Target: Methylase

Target sequence: MTLTTAQINELLGIKESYKASDRLMEILFDSKEKRESLFKAFLEIEPNLDYDWFHVYFQDEHADRKLKKQDFTPRGITDLLVGLAGASDTYFEATAGTGGIVIQHWWQSPFCYYCVEELSDRAFPFLLFNLAIRNINGTAYHGDSLTQEWENVYELTIGEQFSDITRRGAL

Starting binder sequence: MSPEERRRLLAEFKEVARETFREHPDDPDIRLRFLISVFRDLPGGAGGDPPPGETPHEAGHRLLDELRAIIDEATEEVAREQ

Predicted complex (target, then binder):
């Protein structure tokens, strides 16, 4: 079963999807109790953690010029990058978005340490949500991967069921 | 991964960059588009065993810095061909 836009909005207590990013940050940092109650409420509707629940939701919100639809991927680059990244007990991803690829990797390697980066103020709260609900151990950098200018850094530490989230510091 | 295999992959990466730039001579932003795609598409992992004292974040960016340097070399080489 796939979460609908209406279900997500109801769970977040909002009427308009564009308010979701700010509302998520508000709930995630209000209290541990409120954060974990939100996670449990989502899990009652969608118990499957192997995919990004917000992929369609975020795309509809972000449905613009189709990302210019000049999605550029050079031929043959993906296999080379996979080979160069190798296998590790740690994971690194610049421009993680809402965490779709992180989740795919996590499904196979749940005990890896996850280091992720995302610039977008609109995407980043969903990234934090997706990491914490999966009890991920890692660090999320909010900022520009190309310049390495970080607005904030967040540490996710393993809890009983869900990660604890702490703000490590600003730029 | 052996050092020889790593050198081969890096050489292939550079060749992909050069070919891409040659194939898009009328796109003044092709080098930036290529760089962004590398940042976006680099999968997890930090490229093997990092030096002692290096964090996962540092290891990831060390690899990205290495690839960026190769892109810069490819850019200059293709520019000289023109």
């Amino acid at each position: 079963m796939t979460l609908t836009t209406a279900q997500i909005n109801e769970l977040l207590g909002i009427k308009e999807s564009y308010k979701a990013s700010d509302r998520l940050m508000e709930i995630l940092f209000d209290s541990k109790e409120k954060r974990e109650s939100l996670f449990k409420a989502f899990l009652e509707i969608e118990p499957n953690l192997d995919y990004d629940w917000f992929h369609v939701y975020f795309q509809d919100e972000h449905a613009d010029r189709k990302l210019k639809k000049q999605d550029f991927t050079p031929r043959g680059i993906t296999d080379l990058l996979v080979g160069l990244a190798g296998a590790s007990d740690t994971y690194f991803e610049a421009t993680a978005g809402t965490g779709g690829i992180v989740i795919q990797h996590w499904w196979q390697s749940p005990f890896c340490y996850y280091c992720v980066e995302e610039l977008s103020d609109r995407a980043f709260p969903f990234l934090l949500f997706n990491l914490a609900i999966r009890n991920i151990n890692g660090t999320a950098y909010h900022g520009d991967s190309l310049t390495q200018e970080w607005e904030n850094v967040y540490e996710l530490t393993i809890g009983e069921q869900f990660s604890d989230i702490t703000r490590r510091g600003a730029l | 991964m052996s050092p020889e295999e790593r050198r081969r992959l890096l050489a292939e990466f550079k060749e992909v960059a050069r070919e891409t730039f040659r194939e898009h001579p009328d796109d003044p932003d092709i080098r930036l588009r290529f760089l962004i795609s590398v940042f976006r598409d680099l999968p997890g992992g930090a490229g093997g065993d990092p030096p002692p004292g290096e964090t996962p974040h540092e290891a990831g960016h060390r690899l990205l810095d290495e690839l960026r340097a190769i892109i810069d070399e490819a850019t200059e080489e293709v520019a000289r061909e023109q």

All structures and outcomes here are computed predictions, untested by experiment.

## Variant 1: R33Y and G44L

Q: Binder R33, in helix 2, rests against target F72, while loop residue G44 grazes target A85, G86, Y91 and F92. True or false: R33Y with G44L strengthens predicted binding.

A: False; predicted binding gets weaker, and the starting design remains the parent. Y33 keeps target F72, and L44 reaches target V82, Y91 and H105. Binder P43 switches partners, suggesting that the leucine displaces the loop, though either edit could be responsible.

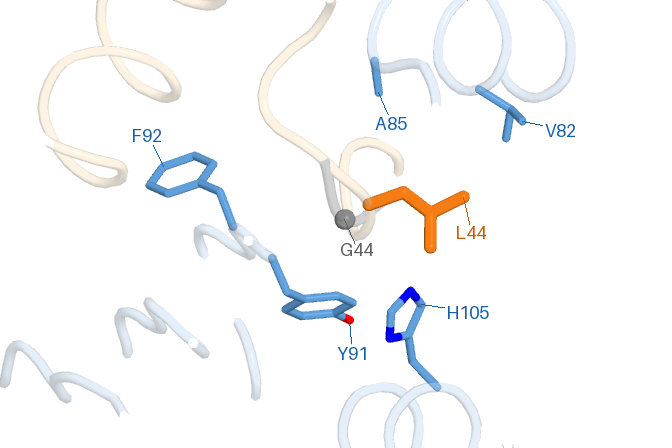
G44L beside target V82, Y91 and H105, with the old side chain gray, the new one orange and target residues blue. Throughout, dashed lines are the polar contacts of just the one model drawn; the discussion ignores those that don't recur across predictions.

## Variant 2: F39Y

Q: Binder F39, in helix 2, touches target A94, S145 and L146. What does F39Y do to binding?

A: It strengthens predicted binding and is carried forward. Y39 keeps target S145 and L146 but leaves A94, and binder G47 loses a backbone hydrogen bond. The hydroxyl may suit this partly polar spot, but the contacts do not explain the gain.

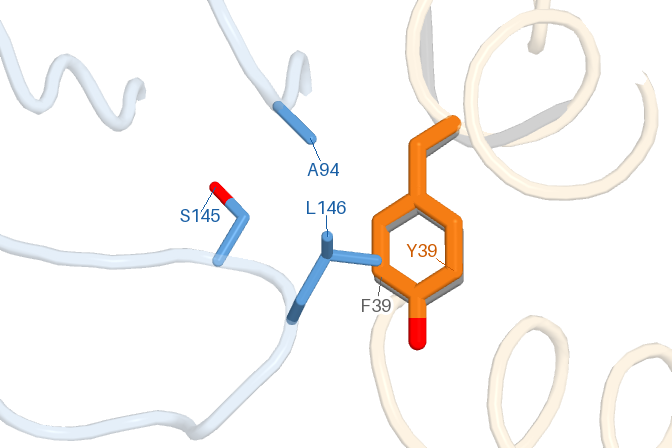
F39Y beside target A94, S145 and L146.

## Variant 3: A59K

Q: Binder A59, in helix 3, has no lasting target contact. What happens to affinity when A59K is introduced?

A: Predicted affinity falls, so the parent stays. K59 finds no steady partner, while binder D49 now lies near target D89. Repulsion between these acids may contribute.

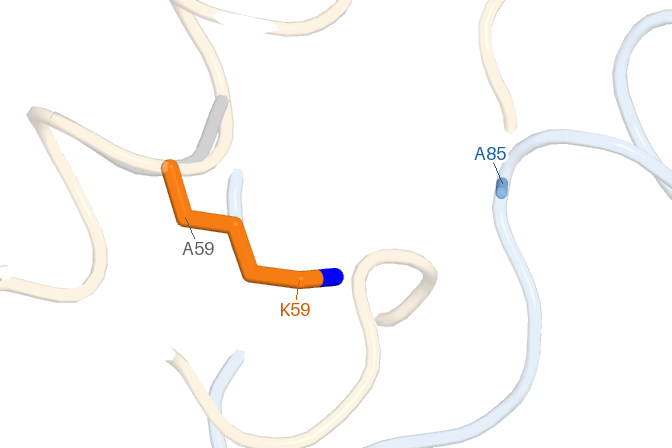
A59K with target A85.

## Variant 4: R33K and D41N

Q: In binder helix 2, R33 lies against target F72 and D41 brushes target T73 and L81. True or false: R33K with D41N strengthens predicted binding.

A: False; modelled binding is essentially unchanged, and neither edit is kept. K33 still meets target F72, and N41 remains peripheral. Binder S37 replaces R40 in hydrogen bonding to the target F72 backbone, possibly an even trade.

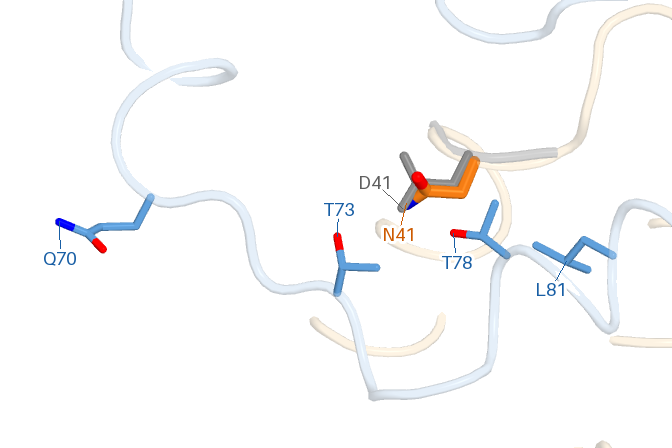
D41N beside target Q70, T73, T78 and L81.

## Variant 5: P43I and P51L

Q: In the binder's loop, P43 touches target L81, V82 and A85, while P51 has no steady target partner. What do P43I and P51L do to binding?

A: They strengthen predicted binding, and both join the parent. I43 settles against target Y91, E93 and I101, binder G45 gains a backbone hydrogen bond with target G86, and L51 stays unengaged. A longer hydrophobic side chain and freer backbone may seat the loop better, although neither edit is tested alone.

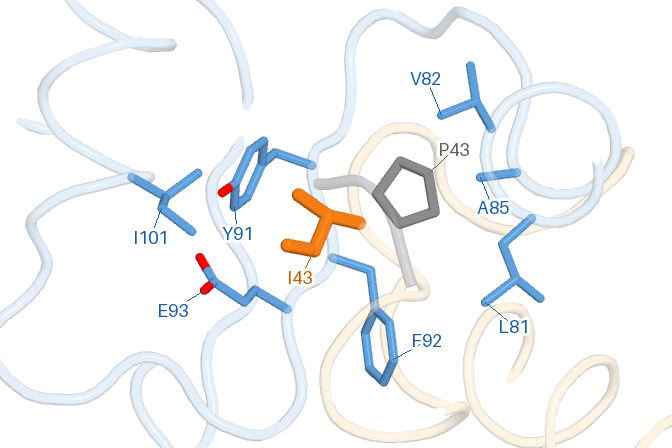
P43I among target L81, V82, A85, Y91, E93 and I101.

## Variant 6: L63M and L64F

Q: In binder helix 3, L63 meets target L84 and L64 meets target F92. What happens to affinity with L63M and L64F?

A: Computed affinity falls, and both leucines stay. The new residues keep those partners, and F64 adds target A94. Leucine's shape may simply fit better at one or both sites.

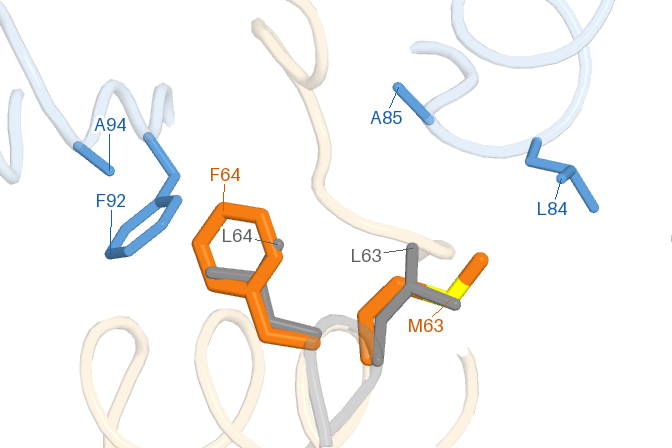
L63M and L64F beside target L84, F92 and A94.

## Variant 7: A46S and H57R

Q: Binder loop residue A46 grazes target A85. H57, in helix 3, touches target C115, Y141 and W150 and hydrogen bonds to E117. True or false: A46S with H57R strengthens predicted binding.

A: False; predicted binding gets much weaker, and the pair is dropped. R57 forms a salt bridge with target E117 and reaches F92 but loses W150. S46 makes a backbone hydrogen bond with target A85, while binder G45 loses its bond to target G86. The new charge pair may not compensate for losing histidine's compact ring or disturbing the loop.

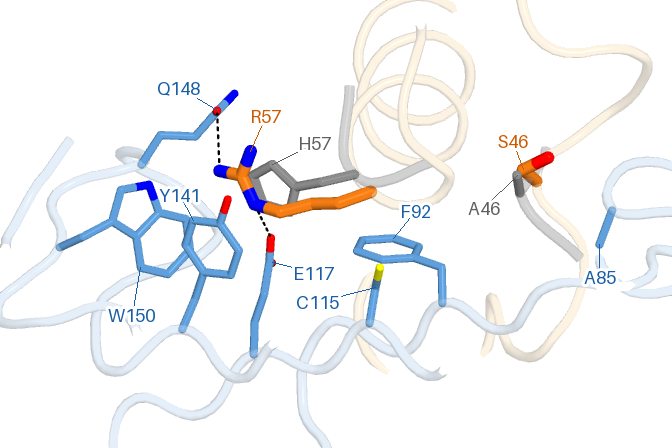
H57R and A46S with target A85, F92, E117 and W150.

## Variant 8: I43K and G45W

Q: Binder I43 sits against target Y91, E93 and I101, and G45 shares a backbone hydrogen bond with target G86. What do the loop edits I43K and G45W do to binding?

A: They greatly weaken predicted binding, and the parent stands. K43 forms a salt bridge with target E93 but loses Y91. W45 leans on target A85 and G86 without the backbone bond. Partly burying a charge or crowding the loop could each be costly.

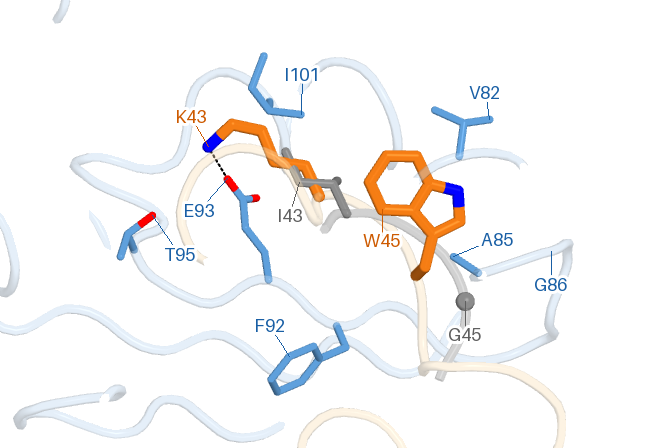
G45W and I43K beside target A85, G86, E93 and I101.

## Variant 9: L32Q

Q: Binder L32, in helix 2, makes no consistent target contact. What happens to affinity when L32Q is introduced?

A: Predicted affinity holds steady, and the edit is not kept. Q32 only skims target L146, so the position probably contributes little to the interface.

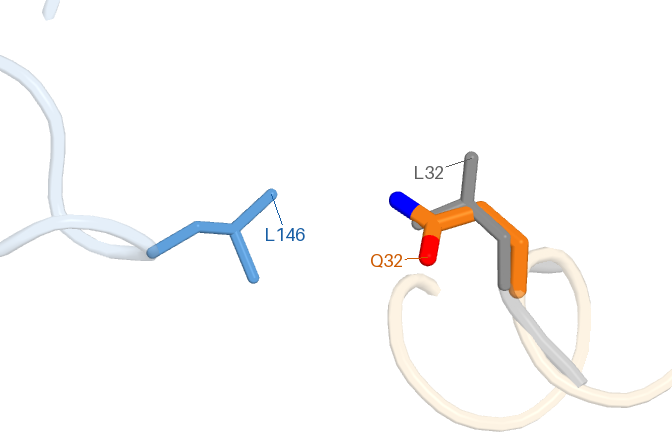
L32Q near target L146.

## Variant 10: I30L and A46T

Q: Binder I30, in helix 2, touches target F72, and loop residue A46 brushes target A85. True or false: I30L with A46T strengthens predicted binding.

A: False; computed binding is essentially unchanged, so the parent stays. L30 preserves the hydrophobic contact with target F72, as suits a conservative swap. T46 reaches target F92 without evident net benefit.

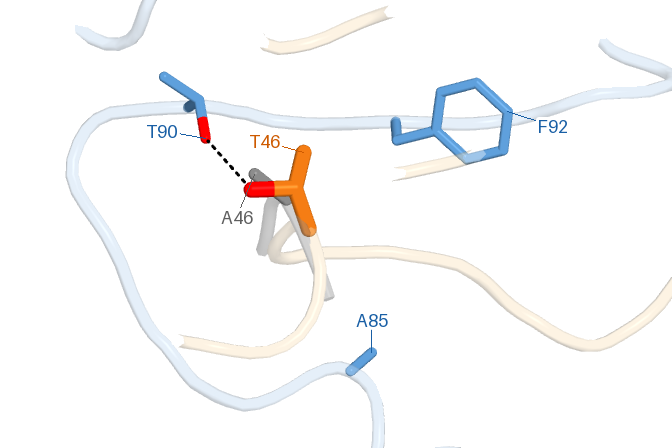
A46T beside target A85, T90 and F92.

## Variant 11: A59K and T75F

Q: Neither A59 nor T75, both in binder helix 3, steadily touches the target. What do A59K and T75F together do to binding?

A: They strengthen predicted binding and are carried forward. K59 grazes target S88 and T90, F75 has no lasting target contact, and binder H61 gains target S145. Since A59K alone hurt an earlier parent, the gain may reflect F75 or the since-altered loop; the contacts do not settle it.

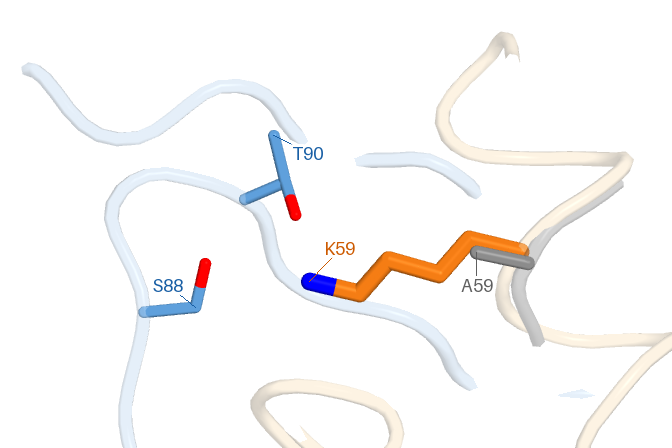
A59K near target S88 and T90.

## Variant 12: I43V and D65R

Q: Binder loop residue I43 touches target Y91, E93 and I101, while D65, in helix 3, just reaches target Q148. What happens to affinity with I43V and D65R?

A: Modelled affinity holds steady, and neither edit is adopted. V43 retains only target E93, R65 remains marginal, and binder A46 gains target F92. Valine, branched like isoleucine, may support a similar loop shape despite its shorter reach.

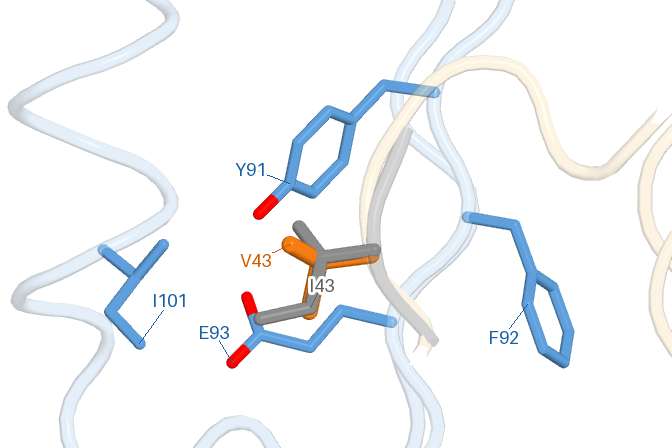
I43V beside target Y91, E93 and I101.

## Variant 13: L10V and H61L

Q: Binder L10, in helix 1, rests on target L84. H61, in helix 3, touches target F92, S145 and Q148 and hydrogen bonds to E117. True or false: L10V with H61L strengthens predicted binding.

A: False; predicted binding gets much weaker, and both edits are discarded. The binder cannot be placed reliably, so its new contacts are unknown. Leucine cannot supply histidine's hydrogen bond, a plausible cause, though the shorter valine may also matter.

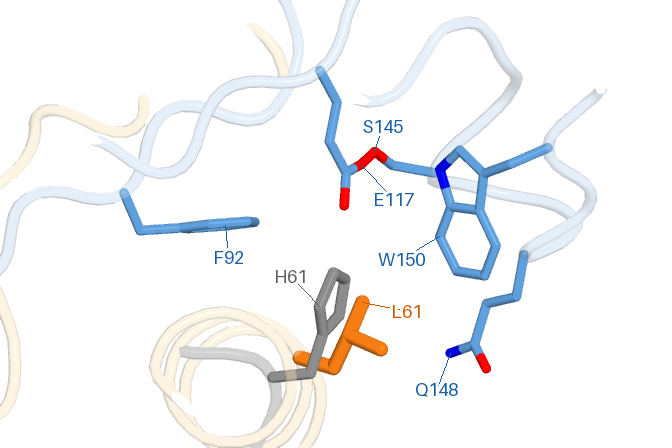
H61L with target F92, E117, S145 and Q148.

## Variant 14: S37Y and I43L

Q: Binder S37, in helix 2, meets target F72 and P74, and loop residue I43 meets target Y91, E93 and I101. What do S37Y and I43L do to binding?

A: They weaken predicted binding, so the parent stands. Y37 adds target K69, T73 and I77 and a hydrogen bond to T78, and binder D41 forms a salt bridge with target K69. However, binder R40 loses its hydrogen bonds to target F72 and T73, and L43 loses target Y91. The bulky tyrosine may displace more useful interactions than it creates, or leucine may fit poorly.

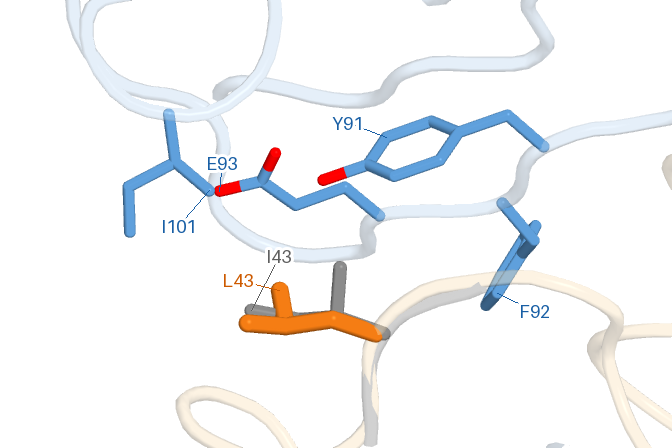
I43L beside target Y91, E93 and I101.

## Variant 15: F13Y and G44E

Q: Binder F13, in helix 1, lies against target I77 and L81, and loop residue G44 shares a backbone hydrogen bond with target F92. What happens to affinity with F13Y and G44E?

A: Predicted affinity falls sharply, and neither edit is kept. Y13 loses target L81. E44 keeps the backbone bond and reaches target Y91 and H105, but binder G45 loses its bond to target G86. A hydroxyl may be unwelcome on the hydrophobic helix, and glutamate may distort the loop.

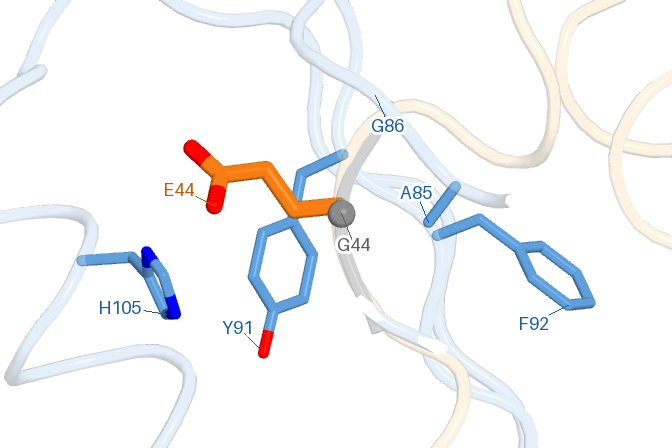
G44E beside target G86, Y91, F92 and H105.

## Variant 16: L67I

Q: Binder L67, in helix 3, lightly touches target L81 and L84. True or false: L67I strengthens predicted binding.

A: False; predicted binding gets weaker, and leucine stays. I67 makes the same faint contacts, which leaves the loss unexplained. Isoleucine's lower preference for helices is one possibility.

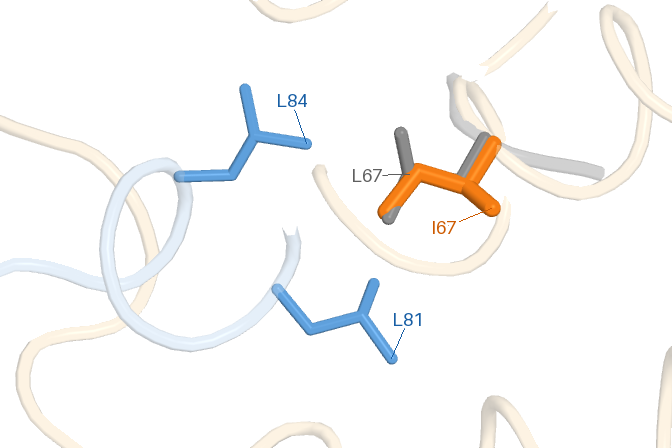
L67I near target L81 and L84.

## The resulting binder

The best design is variant 11, which carries F39Y, P43I, P51L, A59K and T75F. It is predicted to bind far better than the start, with a confidently modelled interface.

Final binder sequence: MSPEERRRLLAEFKEVARETFREHPDDPDIRLRFLISVYRDLIGGAGGDPLPGETPHEKGHRLLDELRAIIDEAFEEVAREQ

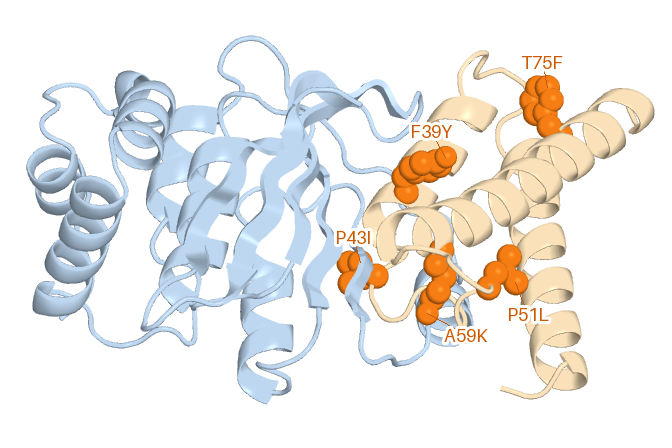
The final complex, with the target pale blue, the binder pale orange and side chains that differ from the start as orange spheres.

## What this target wants

The predictions favor hydrophobic binder residues, including L9, L10, F13 and V16, along the target helix bearing I77, L80, L81 and L84. In binder helix 2, they favor tyrosine at 39 beside target S145 and L146. The best design also keeps a small residue at 37, with R40 bonding to target D71, F72 and T73.

In the binder's loop, the models favor isoleucine at 43 against target Y91, E93 and I101, with valine apparently tolerated. Glycines at 44, 45 and 47 let the loop hydrogen bond to the target backbone. In helix 3, the favored arrangement has histidines at 57 and 61 bonding to target E117, and leucines at 63, 64 and 67.

The predictions argue against enlarging glycines 44 and 45, putting a charge at 43, adding bulk at 37 or a hydroxyl at 13, and replacing either histidine, though each of these cautions rests on paired edits. Extra contacts, even salt bridges, tend not to improve predicted binding when existing hydrogen bonds and close packing are given up for them.